# Helical Minibinder Variants Against a DUF3299 Protein

A site built largely from loops presents a mixed chemical problem. Its exposed hydrocarbon needs covering, while its charges and backbone groups need partners to replace the water they lose. The DUF3299 domain-containing protein from Bacteroidota offered such a site to an 82-residue, three-helix minibinder. All structures and binding outcomes described here were predicted by computation, and none was measured.

Target sequence: MKKSLFICLLWIVPSVFAQEQNFWQVLAQVGFENKKDKNGYDVEVPVFSKHLKTFQGKKVKLKGYIIPLEEIGGQGKFMLSSLPFNLCYFCGAAGPETVVEVEAVEKIKFTTKQIVMEGILILNDKDPNHHLYILKSATLI

Starting binder: MRELQEEIMRLLQEMMMRMLMRRSRYGRQRRRMMIEIIHAAGRLYRLRRRGPRYRGEMRRLMREFIRLIREMIRLVEEEAAA

This is the structural model for those sequences.
Amino acid sequence: MKKSLFICLLWIVPSVFAQEQNFWQVLAQVGFENKKDKNGYDVEVPVFSKHLKTFQGKKVKLKGYIIPLEEIGGQGKFMLSSLPFNLCYFCGAAGPETVVEVEAVEKIKFTTKQIVMEGILILNDKDPNHHLYILKSATLI
Amino acid sequence: MRELQEEIMRLLQEMMMRMLMRRSRYGRQRRRMMIEIIHAAGRLYRLRRRGPRYRGEMRRLMREFIRLIREMIRLVEEEAAA
Repeated sequence: MKKSLFICLLWIVPSVFAQEQNFWQVLAQVGFENKKDKNGYDVEVPVFSKHLKTFQGKKVKLKGYIIPLEEIGGQGKFMLSSLPFNLCYFCGAAGPETVVEVEAVEKIKFTTKQIVMEGILILNDKDPNHHLYILKSATLI
Repeated sequence: MRELQEEIMRLLQEMMMRMLMRRSRYGRQRRRMMIEIIHAAGRLYRLRRRGPRYRGEMRRLMREFIRLIREMIRLVEEEAAA
């Protein structure tokens, strides 16, 4: 009589529902380096991961909140954030990787709800007049 | 440190309210200023994670952040006056 098998193997939990990949997680693959410009001043330069660089010029989708900084109806240019616009957002709880500049092909009606934008990702480490992430030719999905 | 934190929260609330209530004709200027604010918030976030030995530098960055927020508020007010 085999009584040595008291080990009840707990069944492995069924495969957890695969979470939808969030492209903001790819955008989070950025670091910052201090460098000297030609005049000897310190500048903080973004350093994009090799994985993130493979999306340069590619069409991507981002779900986020409109930052109410710009006249959306006038120019089709605005900023999109992965986080809701609230006070704790700017208290050092988030960084520049949570925001993209959007250049939409059509004017977008303002809403406080999340929207999905699809457009061409541009990584910017050279032009200080623009954010490090730009979504060009973007359309509301 | 507590004083600076409370000032930041008050100013952010004011900035947010003014931006929501005022449409901007100065979108390029608002966007540039917000980029600076976002990057300053990121520097604060990264420094905060490094611990209390950077308390002096943290206070300096918090004061700079306050300056940027106040400048955004001034920009929004100038837009409203125009």

Each candidate was made from, and compared with, the parent sequence, meaning the best binder up to that point. Mutated residues always belong to the binder.

## Ile8Val + Ile35Met + Arg46Glu

In helix 1, Ile8 grazed target Cys91. In helix 2, Ile35 rested against target Met79, His130 and His131, while Arg46 lay on target Phe32 and formed a salt bridge with Glu44. Judged against the parent sequence, the candidate's predicted hold was far looser. No reliable bound arrangement emerged. Repulsion between the new glutamate and target Glu44 was a plausible cause, although the mutations were not separated.

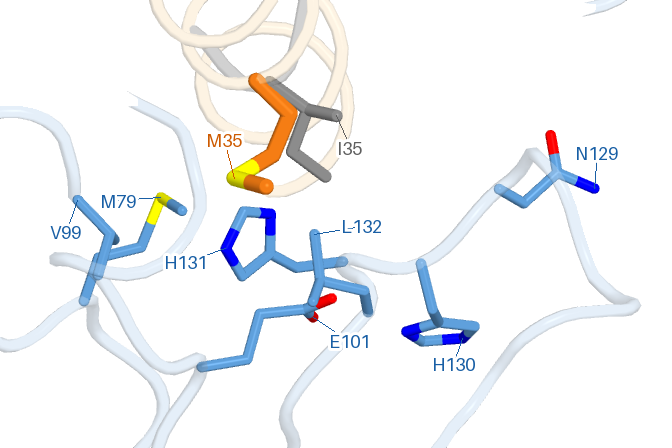
Ile35Met overlaid on the parent pose near target Met79, His130 and His131, with the old side chain gray, the new one orange and target residues blue. These views use one predicted model apiece and draw its polar contacts as dashes; the description keeps to bonds found in a majority of the models.

## Gly42Pro

Gly42, within helix 2, lightly touched target Ala94, Gly95 and Pro96. Given Gly42Pro, the candidate was expected to fall short of the parent sequence in binding. It could not be placed with confidence. Proline lacks the amide hydrogen that a helix needs, and it probably distorted a segment lying close to the target.

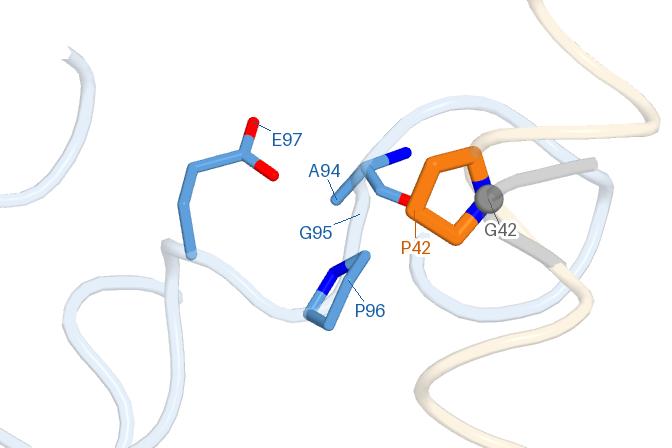
Gly42Pro overlaid on the parent pose beside target Ala94, Gly95 and Pro96.

## Gln5Ile

Gln5, early in helix 1, had no persistent target contact. The Gln5Ile candidate was predicted to keep roughly the parent's affinity and was not carried forward. Isoleucine found no steady partner either, and although binder Ile8 settled against target Cys91, this peripheral contact apparently added little.

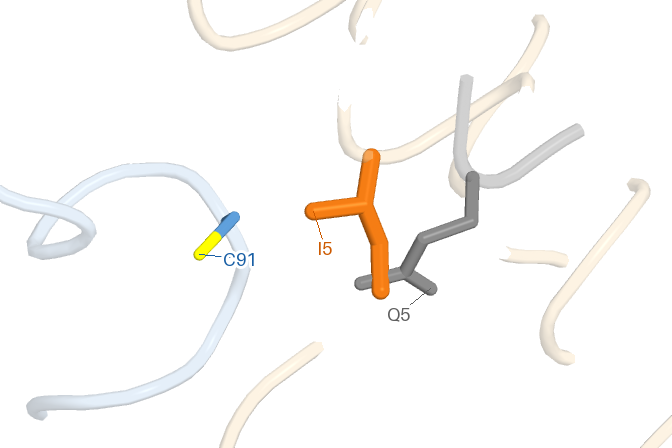
Gln5Ile with target Cys91.

## Arg23Glu + Arg46Lys + Phe65Val

Arg23, in the loop after helix 1, brushed target Glu71 and Ile72. Arg46 engaged target Phe32 and Glu44, and Phe65 reached from helix 3 to target Phe90. The modelled interaction was essentially unaffected, and the parent sequence stayed. Lys46 preserved both packing and salt bridge, suggesting that either cation could serve. Glu23 had no steady contact and Val65 only skimmed Phe90, losses perhaps offset by new contacts from binder Ile8, Met16 and Arg31.

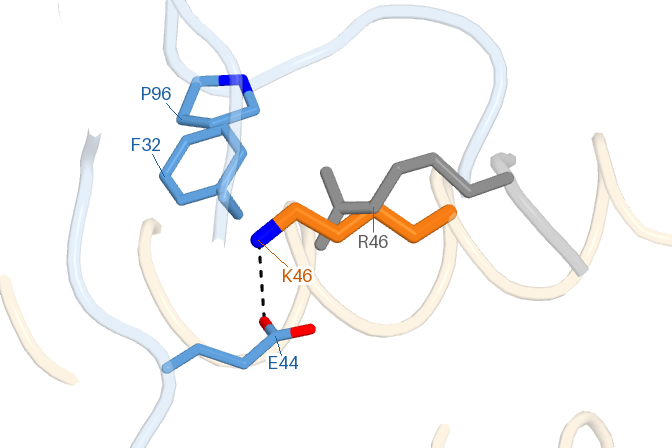
Arg46Lys with target Phe32, Glu44 and Pro96.

## Arg31Asp + Arg48Tyr

In helix 2, Arg31 formed salt bridges with target Glu70 and Glu101, and Arg48 hydrogen-bonded to the backbone of target Cys91. As far as predicted binding went, the pair of mutations was detrimental. No dependable complex was obtained. Aspartate would have faced two acids, and tyrosine might not have replaced the backbone bond, so either could have been responsible.

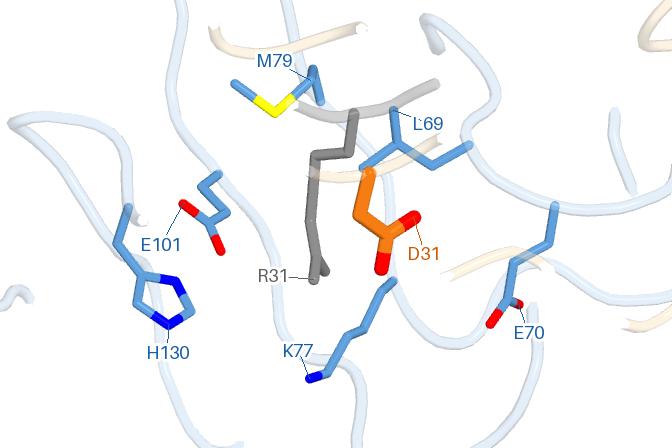
Arg31Asp near target Glu70, Lys77 and Glu101.

## Gln13Ala + Arg31Ala + Arg48Leu

Gln13 of helix 1 leaned on target Leu87, while Arg31 and Arg48 made the salt bridges and backbone bond just described. Computed binding after these mutations was far weaker, and the binder's placement was uncertain. None of the new side chains could form hydrogen bonds. The repeated loss suggested that at least one of the two arginines mattered.

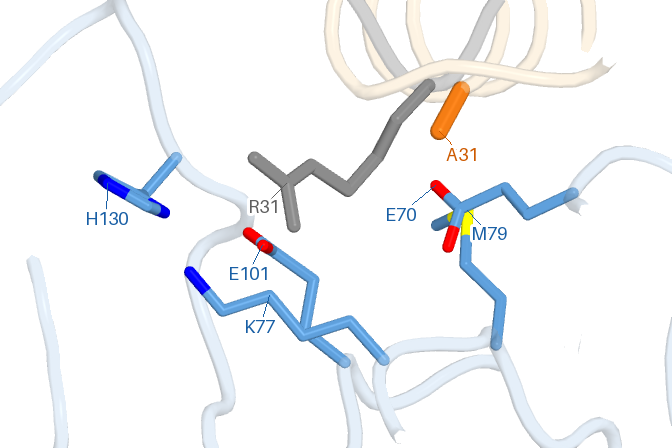
Arg31Ala overlaid on the parent pose near target Glu70, Lys77 and Glu101.

## Gly27Arg

Gly27, near the start of helix 2, made only glancing contact with target Glu70. Judged against the parent sequence, the Gly27Arg candidate's predicted hold was far firmer, and it became the new parent.

Arg27 lay near target Lys107, a like charge, so its own contacts did not explain the gain. Elsewhere, binder Leu20 packed against target Ile72 and formed a backbone-to-backbone hydrogen bond with it, and binder Met16 reached target Pro68, although binder Arg46 left target Phe32. Replacing a flexible glycine may have steadied the helix and the loop before it.

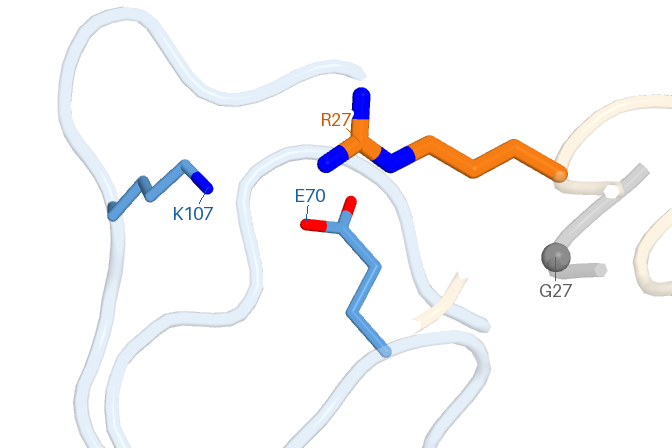
Gly27Arg with target Glu70 and Lys107.

## Arg23Gln + Arg30Lys

Arg23 brushed target Glu71, and Arg30 of helix 2 hydrogen-bonded to the backbone of target Leu69. Given these mutations, the candidate was expected to fall far short of the parent in binding. Gln23 kept the light contact, but Lys30 lost the hydrogen bond, and binder Ser24 lost its bonds to target Glu71. Lysine conserved the charge, yet perhaps lacked the reach and geometry of the guanidinium group.

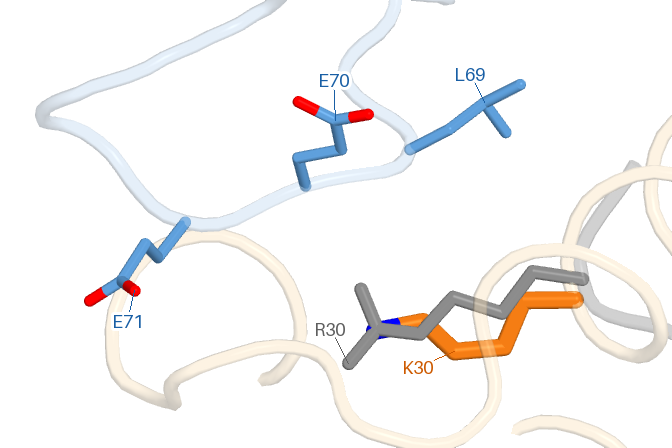
Arg30Lys beside target Leu69, Glu70 and Glu71.

## Ser24Trp

The loop residue Ser24 hydrogen-bonded to target Glu71 through both backbone and side chain. The Ser24Trp candidate was predicted to lose a great deal of affinity. Tryptophan lay against target Leu69 and Glu70, but the Glu71 bonds vanished, as did the bond from binder Arg30 to Leu69. The bulky ring seemed to trade well-aligned polar contacts for less useful packing.

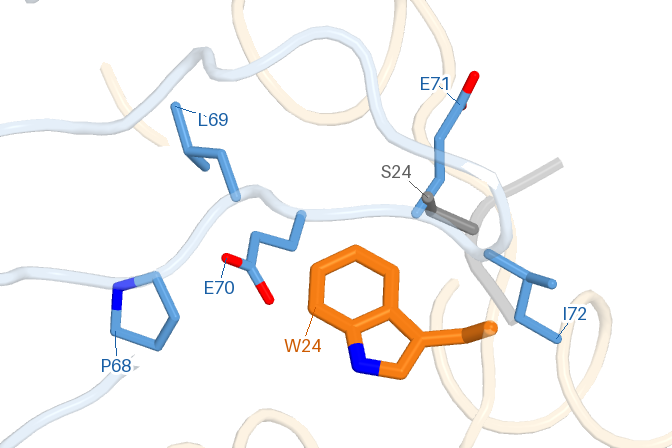
Ser24Trp against the target loop from Pro68 to Ile72.

## Ile38Leu

Ile38, midway along helix 2, sat on a hydrophobic patch formed by target Met79, Pro96 and Val99. The modelled interaction was about unchanged by Ile38Leu, and the parent sequence stayed. Leucine exchanged Pro96 for target Phe90 and His131, while binder His39 lost a hydrogen bond to His131. The patch apparently accepted either isomer.

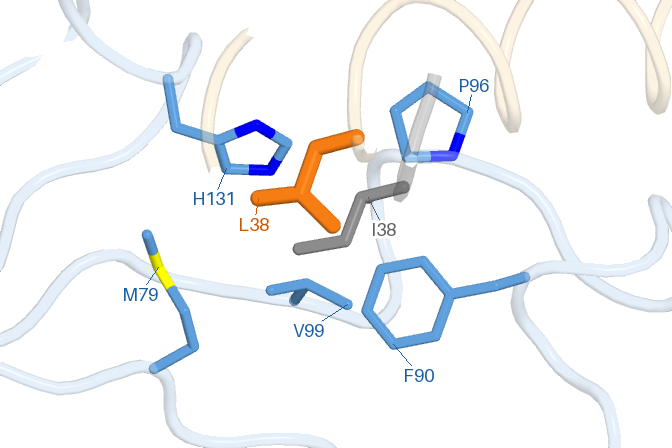
Ile38Leu among target Met79, Phe90, Pro96, Val99 and His131.

## Arg31Phe + Arg32Phe

In this parent, Arg31 lay along target Leu69 and His130, near Lys77, and bonded to the backbone of Asn129, which binder Arg32 only grazed. For predicted binding, the two phenylalanines were severely detrimental. No trustworthy pose remained. Every candidate that replaced Arg31 had fared badly, pointing to a need for its long, hydrogen-bonding side chain, though it was never mutated alone.

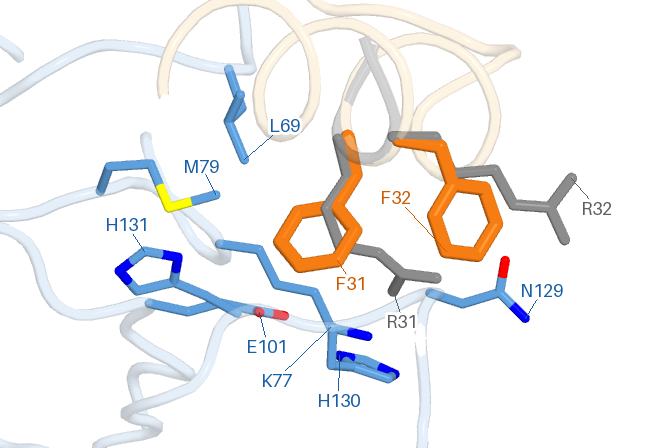
Arg31Phe + Arg32Phe overlaid on the parent pose near target Leu69, Glu101, Asn129 and His130.

## Ile35Val

Ile35 fitted against target Met79, His130 and His131. Computed binding after Ile35Val was far weaker. Valine, smaller by one methylene group, scarcely reached those residues. Binder Leu20 also let go of target Ile72, and binder Ser24 lost a bond to target Glu71, suggesting that a small packing defect had unsettled distant parts of the interface.

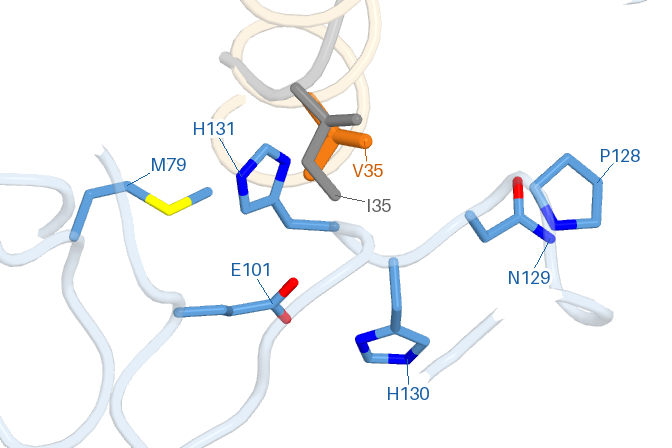
Ile35Val facing target Met79, His130 and His131.

## Arg28Glu + Ile38Leu

Arg28 of helix 2 had no lasting target contact, and Ile38 touched target Met79, Pro96 and Val99. Judged against the parent sequence, the candidate's predicted hold was firmer, and both mutations were carried forward.

Glu28 lightly touched target Lys77. Leu38 nestled against target Met79, Tyr89, Phe90 and Val99, and its backbone hydrogen-bonded to Tyr89. Because Ile38Leu alone had been neutral in the same parent, the gain appeared to require Glu28, by itself or with leucine. A more favorable charge near Lys77 was a possible reason.

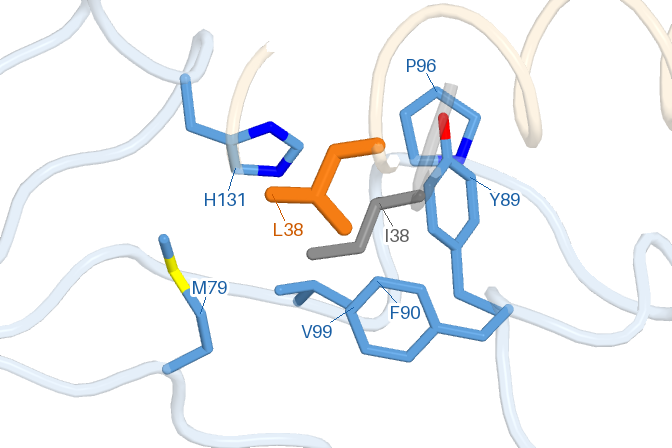
Ile38Leu with target Met79, Tyr89, Phe90 and Val99.

## Ser24Ala

Ser24 now hydrogen-bonded to both the backbone and the side chain of target Glu71. Given Ser24Ala, the candidate was expected to fall far short of the parent in binding. No convincing complex formed in the model. Since alanine lacks only the hydroxyl group, the loop as it then stood probably depended on that group's bonds.

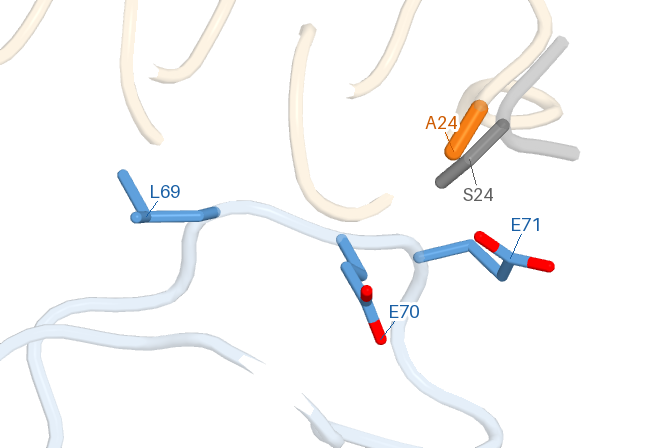
Ser24Ala beside target Leu69, Glu70 and Glu71.

## Arg22Thr + Arg23Pro + Ser24Ala

The loop residues Arg22 and Arg23 both skimmed target Glu71, the hydrogen-bonding partner of Ser24. The candidate was predicted to gain affinity, and it became the parent sequence.

Thr22 and Pro23 still made only slight contact, while Ala24 rested on target Glu70 and kept a backbone hydrogen bond to Glu71. The alanine that had been so costly alone was thus accommodated beside new neighbors. Proline may have fixed the loop in a shape that made the hydroxyl dispensable, but its contribution was not separated from that of threonine.

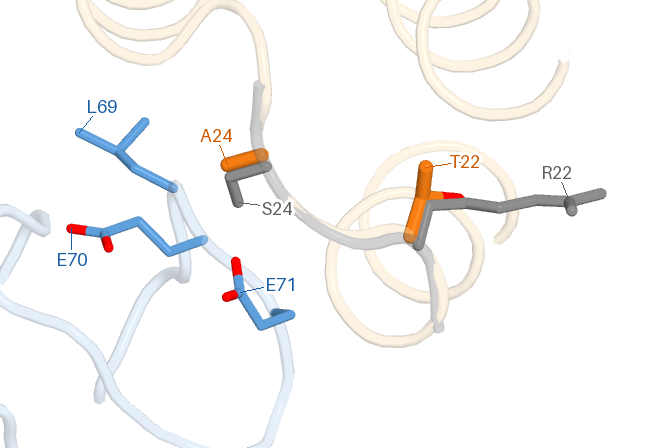
Ser24Ala and Arg22Thr with target Leu69, Glu70 and Glu71.

## Met16Phe + Ile35Met

Met16 of helix 1 covered target Pro68 and Phe85, and Ile35 met target Asn129, His130 and His131. With both replaced, the modelled interaction suffered. Phe16 added target Ile67 and Phe90, and Met35 exchanged Asn129 for target Met79, which binder Met34 ceased to touch. These contacts did not readily explain the loss, although flexible methionine may have fitted less precisely than branched isoleucine.

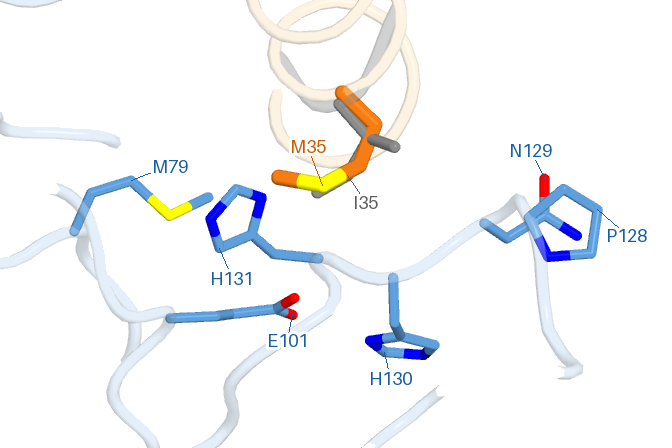
Ile35Met near target Met79, Asn129, His130 and His131.

## Leu38Met

Leu38 contacted target Met79, Tyr89, Phe90 and Val99. As far as predicted binding went, Leu38Met was neutral, and leucine was retained. Methionine kept Met79 and Val99 and reached target His131, giving up Tyr89 and Phe90. The patch again seemed to accept different arrangements of a medium-sized hydrophobic side chain.

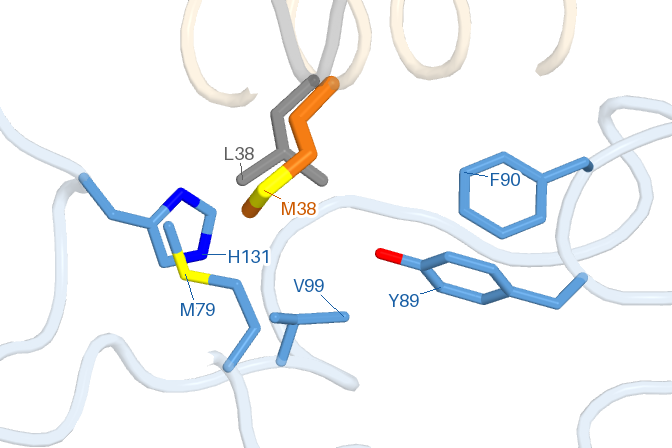
Leu38Met among target Met79, Tyr89, Phe90, Val99 and His131.

## Thr22His

Thr22 made marginal contact with target Glu71 from the binder's loop. Computed binding after Thr22His was about the same, and threonine stayed. Histidine touched Glu71 just as faintly, which suggested that the loop did not rely specifically on threonine.

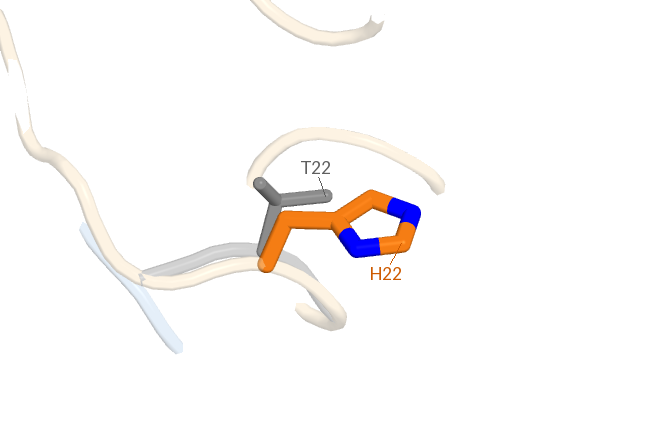
Thr22His, with no target residue near enough to be drawn.

## Met16Arg + Glu28Val + Leu38Phe

Met16 lay on target Pro68 and Phe85, Glu28 grazed target Lys77, and Leu38 occupied the hydrophobic patch. Judged against the parent sequence, the candidate's predicted hold was far looser. Arg16 kept the same partners, Val28 had none that lasted, and Phe38 lost target Met79 and the hydrogen bond to Tyr89. A charge on nonpolar surface, the missing glutamate and an oversized ring could each have contributed.

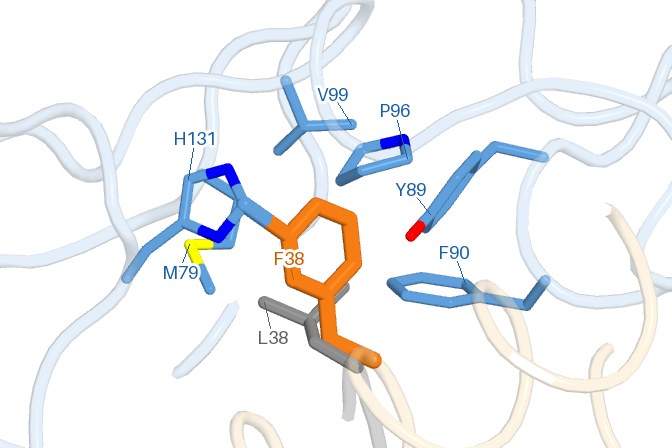
Leu38Phe with target Met79, Tyr89, Phe90 and Val99.

## The resulting binder and the preferences of the site

The best design overall was the Arg22Thr + Arg23Pro + Ser24Ala candidate, which also carried Gly27Arg + Arg28Glu + Ile38Leu. It was predicted to bind far better than the starting binder, with a confidently modelled interface.

Final binder: MRELQEEIMRLLQEMMMRMLMTPARYREQRRRMMIEILHAAGRLYRLRRRGPRYRGEMRRLMREFIRLIREMIRLVEEEAAA

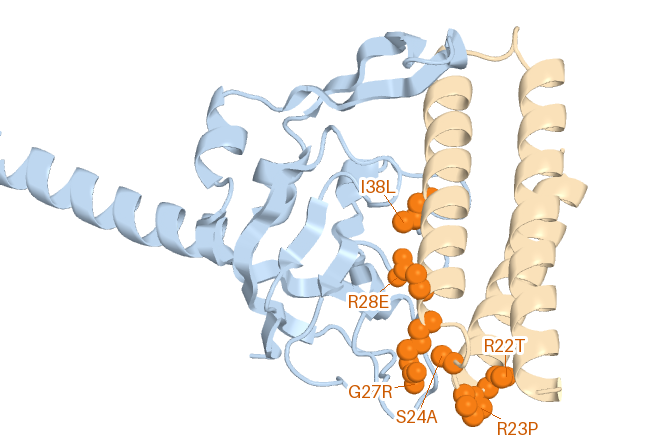
The whole final complex, with the target pale blue, the binder pale orange and side chains that differ from the start shown as orange spheres.

The predictions favored a closely fitted hydrophobic center. Binder Leu12, Met34, Ile37, Leu38 and Ala41 gathered around target Phe90, while binder Met16 and Leu20 covered target Pro68 and nearby nonpolar residues. Binder position 35 did best with isoleucine against target His130 and His131, whereas position 38 accepted isoleucine, leucine or methionine.

Around that center, they favored arginine at binder position 27, which in the final model formed salt bridges with target Glu70 and Glu71, and glutamate at position 28. On the less direct evidence of combined mutations, they favored keeping binder Arg30, Arg31 and Arg48 as hydrogen-bond donors to the target backbone, with Arg31 also paired to target Glu101, and a cation at position 46 opposite target Glu44. Binder position 24 called for a small residue bonded to target Glu71: serine in the original loop, or alanine once positions 22 and 23 had changed with it.

The predictions argued against glycine at binder position 27, proline at 42, tryptophan at 24 and valine at 35, and against removing the Ser24 hydroxyl from an otherwise unchanged loop.